The target is a DUF493 domain-containing protein from Spirochaetota.

Target sequence: MASDKPFGDAAIEFPVAFELRIIYTLASGATLEEDAMRILLASHAQPSRPMALPAPGVKYGRLSIPVTFNDSESMHAAYAALGALPCVKAVM

Starting nanobody, numbered sequentially along the chain: QVQLQESGGGLVQAGGSLRLSCAASGTLSNINSEGWYRQAPGKERELVASILKSGSTGYADSVKGRFTISRDNAKNTVYLQMNSLKPEDTAVYYCAVLEIVYVGGPGVYFYWGQGTQVTVSS

Folding the sequences together gives this model.
């Protein structure tokens, strides 16, 4: 089973702003942007407009979301919820 | 290793301007975000401004409209232009860089500068 601790033991100062990236299957990802924004907002993060990144082939998409997280617990919960979406292959 | 050197701090009268610089050296292949934090005596450190790999920027509410973060990729330098300075902006300002490396699993590295003092007098 994949870990829900994407940053492990890294010493991160909060609040932290960065680009969260999602790899997903295009065939089932029609609502991914809406679902991801809902999850991030429910986790009390501060997301900005998602951006599609270039991806090779036609099977997978890459989504980049600028986000600020206020604490580690909220960030890890958001990563777990995003990873649970059926279309999502990775949250990084 | 990435090393960060801040400059541009100092004493300035209220209403004045300062421009902080953060020059990064070393290997910089995986920077995801760069930012400025500040800490005043007796207060918690706060995130003031950020600029992400994509160029997206963010600001604390207390500085919106007065501060501008920018990046010169050719010089590996991030700037914080601080206008309309107020006494409450007095703090030590720290440059920070978040690097995310995916080789062999995610590696996250958070680098800090040593800080530069900004003092705003009335």
């Amino acid at each position: 089973m994949a870990s829900d601790k994407p940053f492990g033991d890294a010493a991160i100062e909060f609040p932290v702003a960065f680009e969260l990236r999602i790899i997903y299957t295009l065939a089932s990802g029609a609502t991914l942007e809406e679902d991801a924004m809902r999850i991030l907002l429910a986790s009390h993060a501060q997301p900005s407009r998602p951006m599609a990144l270039p991806a090779p082939g036609v099977k997978y998409g890459r989504l980049s979301i600028p986000v600020t997280f206020n604490d580690s617990e909220s960030m890890h919960a958001a990563y777990a919820a995003l990873g649970a979406l059926p279309c999502v292959k990775a949250v990084m | 290793q990435v090393q960060l050197q801040e400059s541009g701090g100092g004493l300035v009268q209220a209403g004045g301007s300062l421009r902080l610089s953060c020059a990064a050296s070393g290997t910089l292949s995986n920077i995801n975000s760069e930012g400025w934090y500040r800490q005043a005596p007796g207060k918690e450190r706060e995130l003031v401004a950020s600029i992400l790999k994509s160029g997206s920027t963010g600001y604390a509410d207390s500085v919106k409209g007065r501060f501008t973060i920018s990046r010169d990729n050719a010089k590996n330098t991030v700037y914080l232009q601080m206008n309309s300075l107020k006494p409450e902006d007095t703090a030590v300002y720290y440059c920070a860089v978040l690097e995310i490396v995916y080789v062999g699993g995610p590696g996250v590295y958070f680098y800090w500068g040593q800080g530069t003092q900004v003092t705003v007098s009335s």

All structures and binding effects described here are computed, not measured.

## Candidate 1: positions 56, 98 and 108

Ser56Thr + Leu98Phe + Val108Ile greatly reduces predicted binding. In the starting design, Ser56 in CDR2 lies against target Pro66, while in CDR3 Leu98 meets target Phe18 and Val108 meets target Phe7 and Ala10. The variant cannot be placed reliably, and no single substitution can be blamed. The starting design remains the running best.

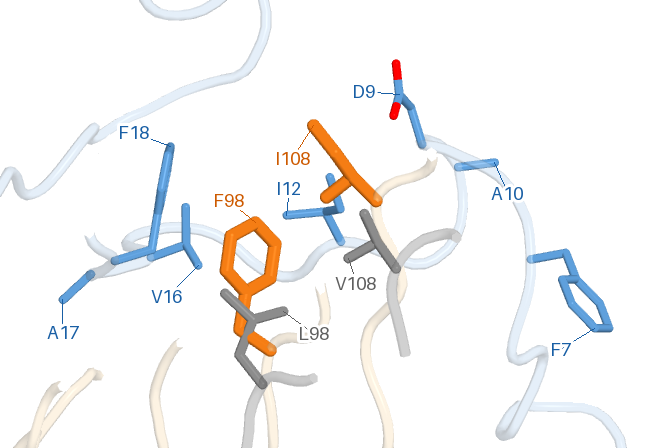
Leu98Phe and Val108Ile near target Phe7, Ala10 and Phe18, with old side chains gray, new ones orange and target residues blue. Dashes in these pictures mark polar contacts in a single prediction; the text counts only contacts that most of the models share.

## Candidate 2: position 52

Leu52Lys is predicted to be strongly deleterious and is dropped. The CDR2 leucine rests on target strand residues Ala17, Phe18, Glu19 and Pro66, whereas the lysine variant finds no convincing binding mode. Despite the nearby glutamate, this largely nonpolar patch probably makes a charge costly to bury.

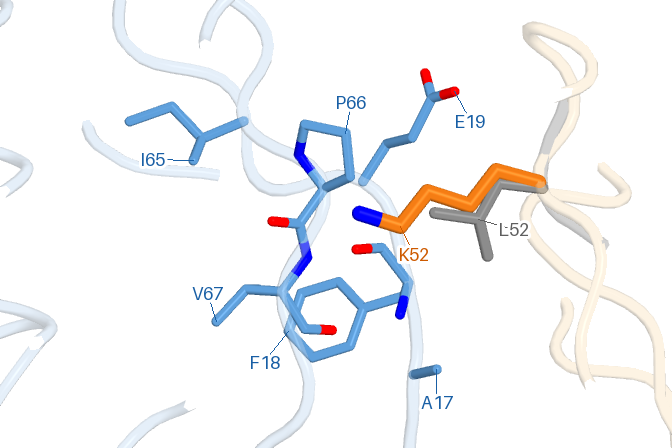
Leu52Lys, overlaid on the earlier pose, beside target Ala17, Phe18, Glu19 and Pro66.

## Candidate 3: positions 52, 58 and 100

Leu52Phe + Gly58Gln + Ile100Val improves predicted binding and becomes the running best. Phe52 covers the same patch as leucine with a broader nonpolar face. Also in CDR2, Gln58 reaches where glycine could not, hydrogen bonding to target Ser48, Thr68 and the Gln46 backbone. In CDR3, Val100 gives up the isoleucine's marginal contacts. The new hydrogen bonds plausibly help, though this candidate cannot apportion the credit.

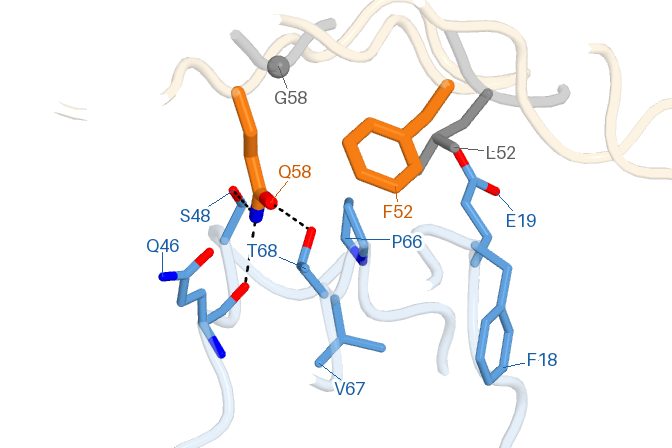
Leu52Phe and Gly58Gln with target Phe18, Gln46, Ser48, Pro66 and Thr68.

## Candidate 4: positions 52, 56 and 58

With Phe52Trp + Ser56Trp + Gln58Tyr, computed binding goes down sharply, and the set is discarded. Binder Phe52 and Ser56 both touch target Pro66, so two tryptophans may crowd that spot, and tyrosine is unlikely to reproduce the glutamine's hydrogen bonds. No dependable structure emerges to check either idea.

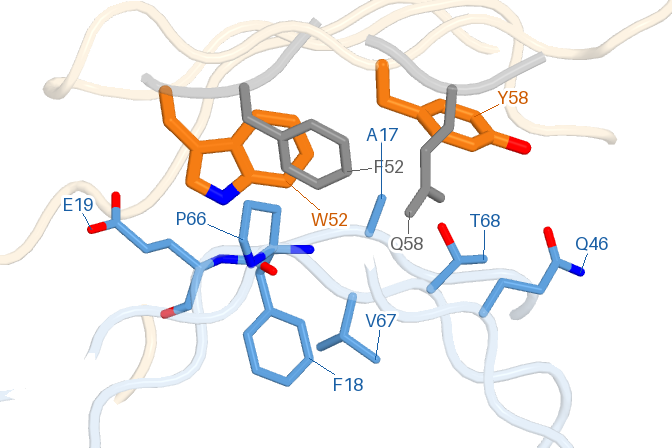
Phe52Trp and Gln58Tyr near target Phe18, Gln46, Pro66 and Thr68.

## Candidate 5: positions 52, 53 and 98

Phe52Leu + Lys53Phe + Leu98Asp badly underperforms in silico and is not kept. Replacing binder Lys53 removes a positive charge near target Arg21, which might be expected to help. However, the binder also loses its ring at 52 and puts a carboxylate at 98, near nonpolar target Val16 and Ala17. Without a reliable pose, the cause stays uncertain.

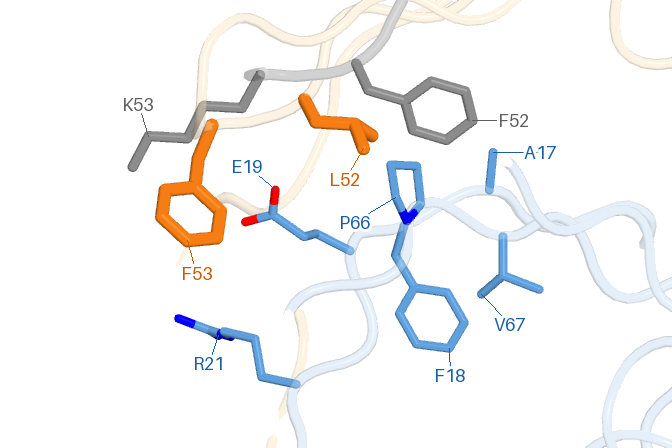
Phe52Leu and Lys53Phe with target Phe18, Glu19, Arg21 and Pro66.

## Candidate 6: position 108

Val108Ile alone is predicted to strengthen binding and is carried forward. Valine packs only against target Phe7, while isoleucine also reaches target Ile12, Val16 and Phe18. One extra carbon apparently fills this hydrophobic cluster better. This suggests that the first candidate's loss involved its other substitutions.

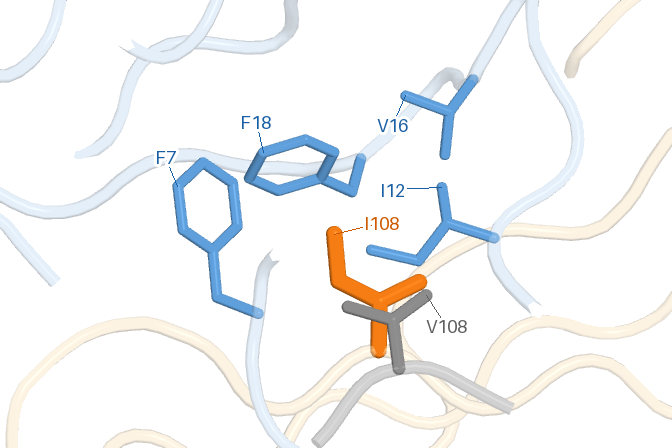
Val108Ile among target Phe7, Ile12, Val16 and Phe18.

## Candidate 7: position 107

Gly107Ile leaves predicted binding essentially unchanged, so the running best stands. This CDR3 glycine grazes target Phe7, and isoleucine only brushes target Phe7 and Ala10, probably burying too little surface to matter.

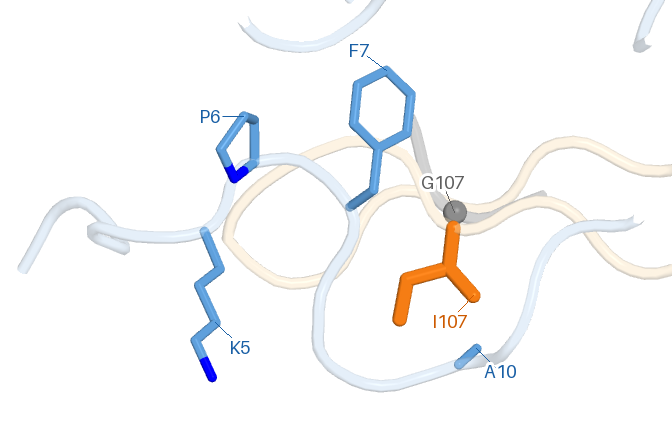
Gly107Ile near target Phe7 and Ala10.

## Candidate 8: positions 32, 106 and 109

Asn32Met + Pro106Val + Tyr109Arg is predicted to weaken binding greatly and is rejected. In CDR1, Met32 still lies against target Phe18 and Glu19 but loses the asparagine's hydrogen bond to the Glu19 backbone. In CDR3, Val106 gains a backbone hydrogen bond with target Pro6 while giving up the proline's packing against target Phe18 and Tyr79. Position 109 makes little contact either way. The losses at 32 and 106 are both plausible causes.

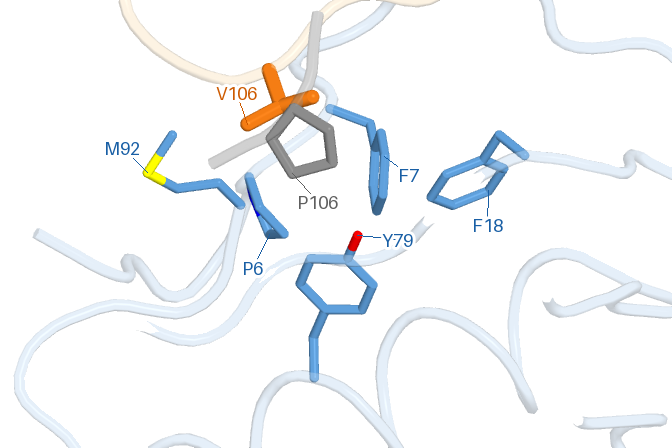
Pro106Val with target Pro6, Phe7, Phe18, Tyr79 and Met92.

## Candidate 9: position 101

Val101Ile is predicted to be neutral and is not adopted. Neither side chain at this CDR3 position holds a lasting contact with the target, so the added carbon presumably has nothing to pack against.

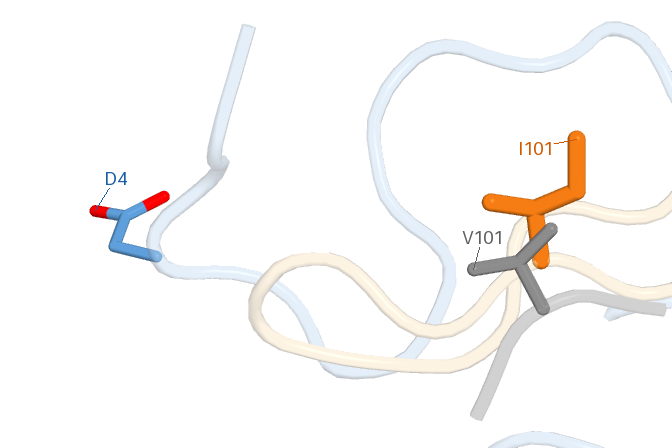
Val101Ile with target Asp4.

## Candidate 10: positions 34, 98 and 107

With Glu34Thr + Leu98Ile + Gly107Ile, computed binding goes up, giving a new running best. The contacts explain little. Position 34 in CDR1 has no stable target contact before or after, Ile98 adds a light touch on target Phe18 to those on Val16 and Ala17, and Ile107 skims target Phe7 and Gly8. Since Gly107Ile was neutral alone, the gain probably involves one or both of the others, perhaps through loop shape.

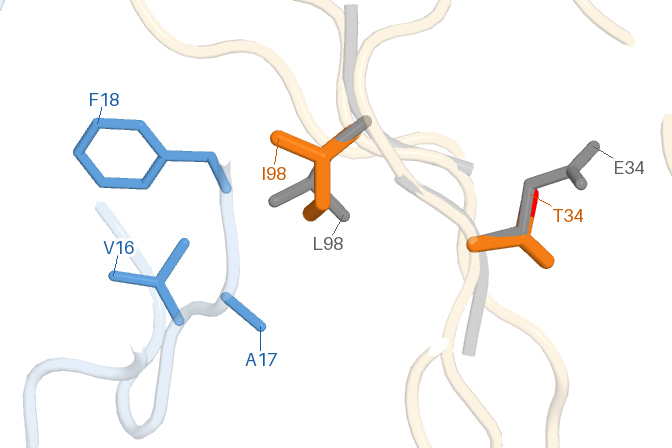
Leu98Ile and Glu34Thr with target Val16, Ala17 and Phe18.

## Candidate 11: position 58

Gln58Gly reduces predicted binding, so glutamine stays. The reversion removes the hydrogen bonds to target Gln46, Ser48 and Thr68. Binder Phe52 also loses target Val67, and binder Ser56 loses target Pro66. This isolates a contribution from Gln58, which appears both to bond directly and to keep CDR2 seated.

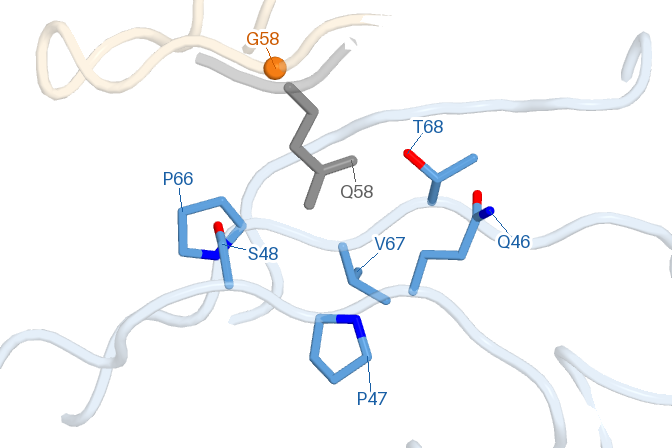
Gln58Gly beside target Gln46, Ser48, Pro66, Val67 and Thr68.

## Candidate 12: positions 50, 52 and 102

Ser50Phe + Phe52Tyr + Tyr102Phe is predicted to be highly deleterious and is set aside. Locally, little is lost: Phe50 packs against target Ala17, which serine only grazed, Tyr52 keeps its neighbours except target Val67, and Phe102 retains target Met92. But the binder shifts, and its Gln58 loses the bonds to target Gln46 and Ser48. Added bulk in CDR2 may push the loop out of place.

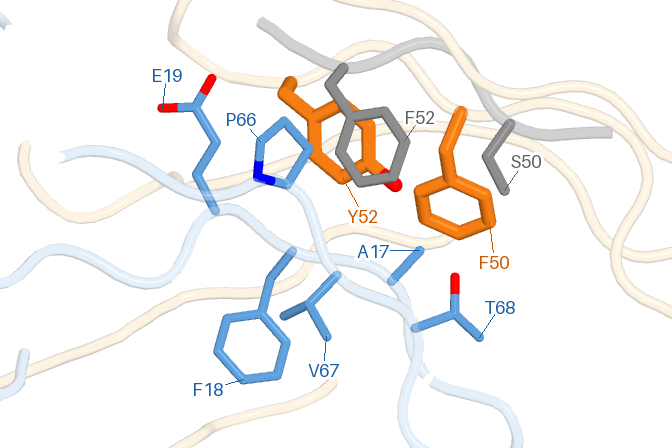
Phe52Tyr and Ser50Phe near target Ala17, Pro66, Val67 and Thr68.

## Candidate 13: position 109

After Tyr109Ile, predicted binding is about the same, and tyrosine is retained. Although next to binder Ile108, neither residue engages the target consistently, which likely explains the indifference.

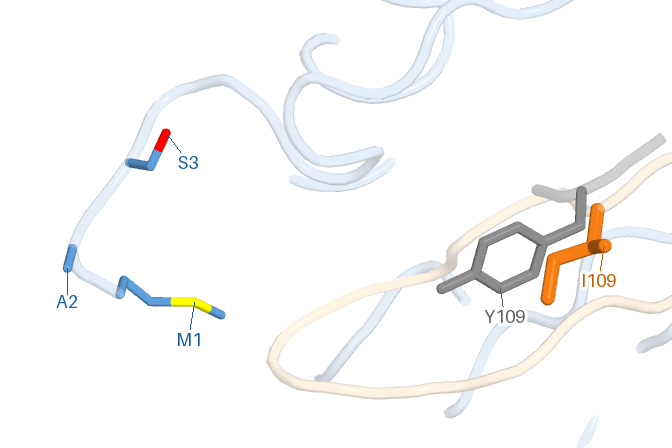
Tyr109Ile with target Met1, Ala2 and Ser3.

## Candidate 14: position 52

Phe52Tyr on its own sharply reduces predicted binding, so phenylalanine remains. Its ring sits against target Ala17, Phe18, Glu19, Pro66 and Val67, and adding one hydroxyl leaves no trustworthy pose. The site probably lacks room or a hydrogen bond partner for that group. This substitution could by itself account for the loss in candidate 12.

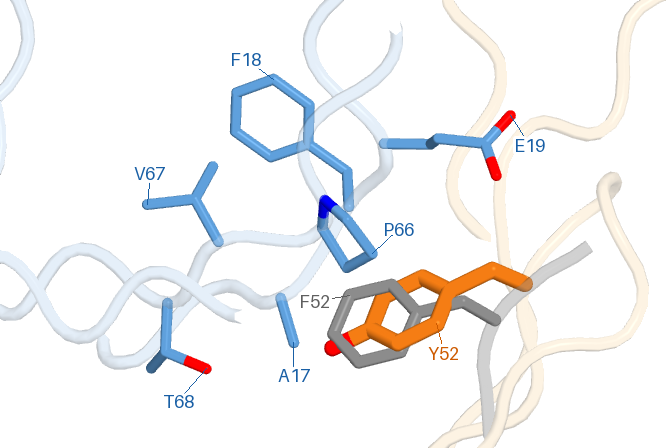
Phe52Tyr beside target Ala17, Phe18, Glu19, Pro66 and Val67.

## Candidate 15: position 106

Pro106Leu performs about as well as the running best in silico and is not taken up. Leucine preserves the proline's packing against target Phe7, Tyr79 and Met92 and adds backbone hydrogen bonds with target Pro6 and Gly8. Meanwhile, binder Ile108 loses target Phe7, so gains and losses may cancel.

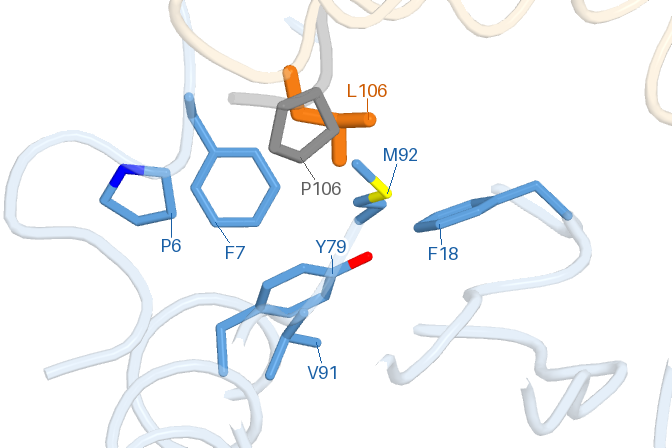
Pro106Leu with target Pro6, Phe7, Tyr79 and Met92.

## Candidate 16: positions 52, 100 and 108

Phe52Leu + Val100Ile + Ile108Val, restoring three starting residues, is predicted to weaken binding severely and is dropped. Leu52 misses target Val67, Ile100 keeps target Phe18, and Val108 trades target Phe7, Ile12 and Phe18 for Met75. The pose shifts, and binder Asn32 loses its hold on target Phe18 and Glu19. The smaller side chains at 52 and 108 may anchor the binder less well.

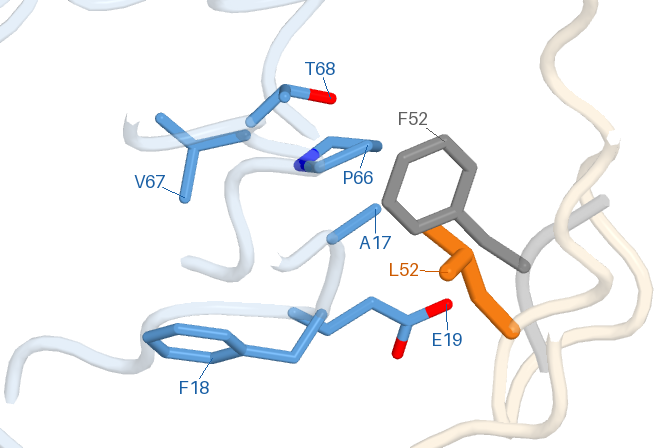
Phe52Leu near target Ala17, Phe18, Pro66 and Val67.

## Candidate 17: positions 33, 52 and 54

Ser33Asp + Phe52Glu + Ser54Gln sends computed binding far down, and the running best holds. Binder Ser33 had hydrogen bonded to the target Ala17 backbone, and Ser54 to target Glu19. The variant has no well-defined placement. Plausibly, losing the ring, enlarging both serines and bringing two negative charges near target Glu19 all contribute.

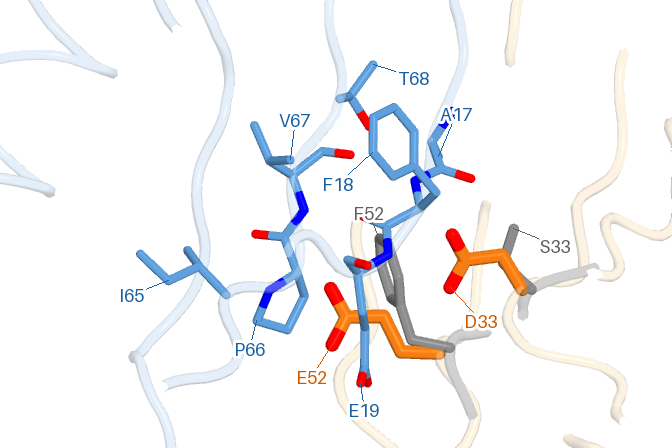
Phe52Glu and Ser33Asp, overlaid on the earlier pose, near target Ala17, Phe18, Glu19 and Pro66.

## The overall best design

Candidate 10 is the overall best and far outperforms the starting nanobody in silico. It carries Glu34Thr + Leu52Phe + Gly58Gln + Leu98Ile + Ile100Val + Gly107Ile + Val108Ile.

Final sequence: QVQLQESGGGLVQAGGSLRLSCAASGTLSNINSTGWYRQAPGKERELVASIFKSGSTQYADSVKGRFTISRDNAKNTVYLQMNSLKPEDTAVYYCAVIEVVYVGGPIIYFYWGQGTQVTVSS

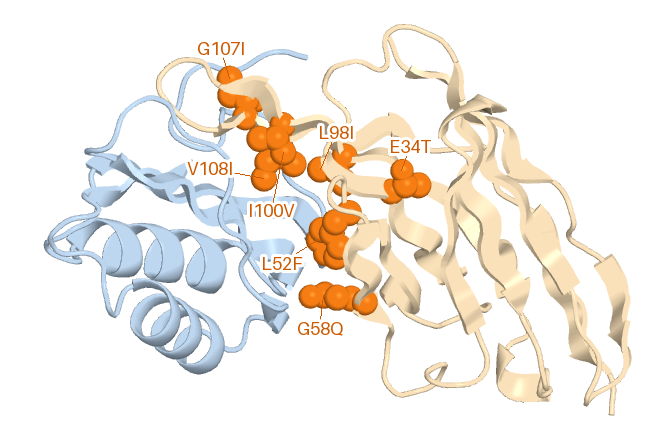
The final complex, with the target pale blue, the binder pale orange and side chains that differ from the start as orange spheres.

## What this target wants from a binder

The predictions favor nonpolar packing around target Phe18, bordered by hydrogen bonds. The clearest preferences in the binder are phenylalanine at 52 against the target's strands, glutamine at 58 to bond with target Gln46, Ser48 and Thr68, and isoleucine at 108 against target Phe7, Ile12 and Phe18. Position 106 accepts proline or leucine, while Thr34, Ile98 and Ile107 are supported only as a group.

The modelled interface also uses binder Asn32, Ser33, Tyr37 and Ser54 for hydrogen bonds along target Pro15 to Glu19, and binder Arg45 for a salt bridge with target Glu13. None is tested alone, but keeping them is the cautious choice.

The predictions argue against lysine or tyrosine at 52 and, less directly, against several bulky additions to CDR2 or new acidic residues facing the target's strand. Isoleucine alone at the peripheral positions 101, 107 or 109 brings no predicted gain.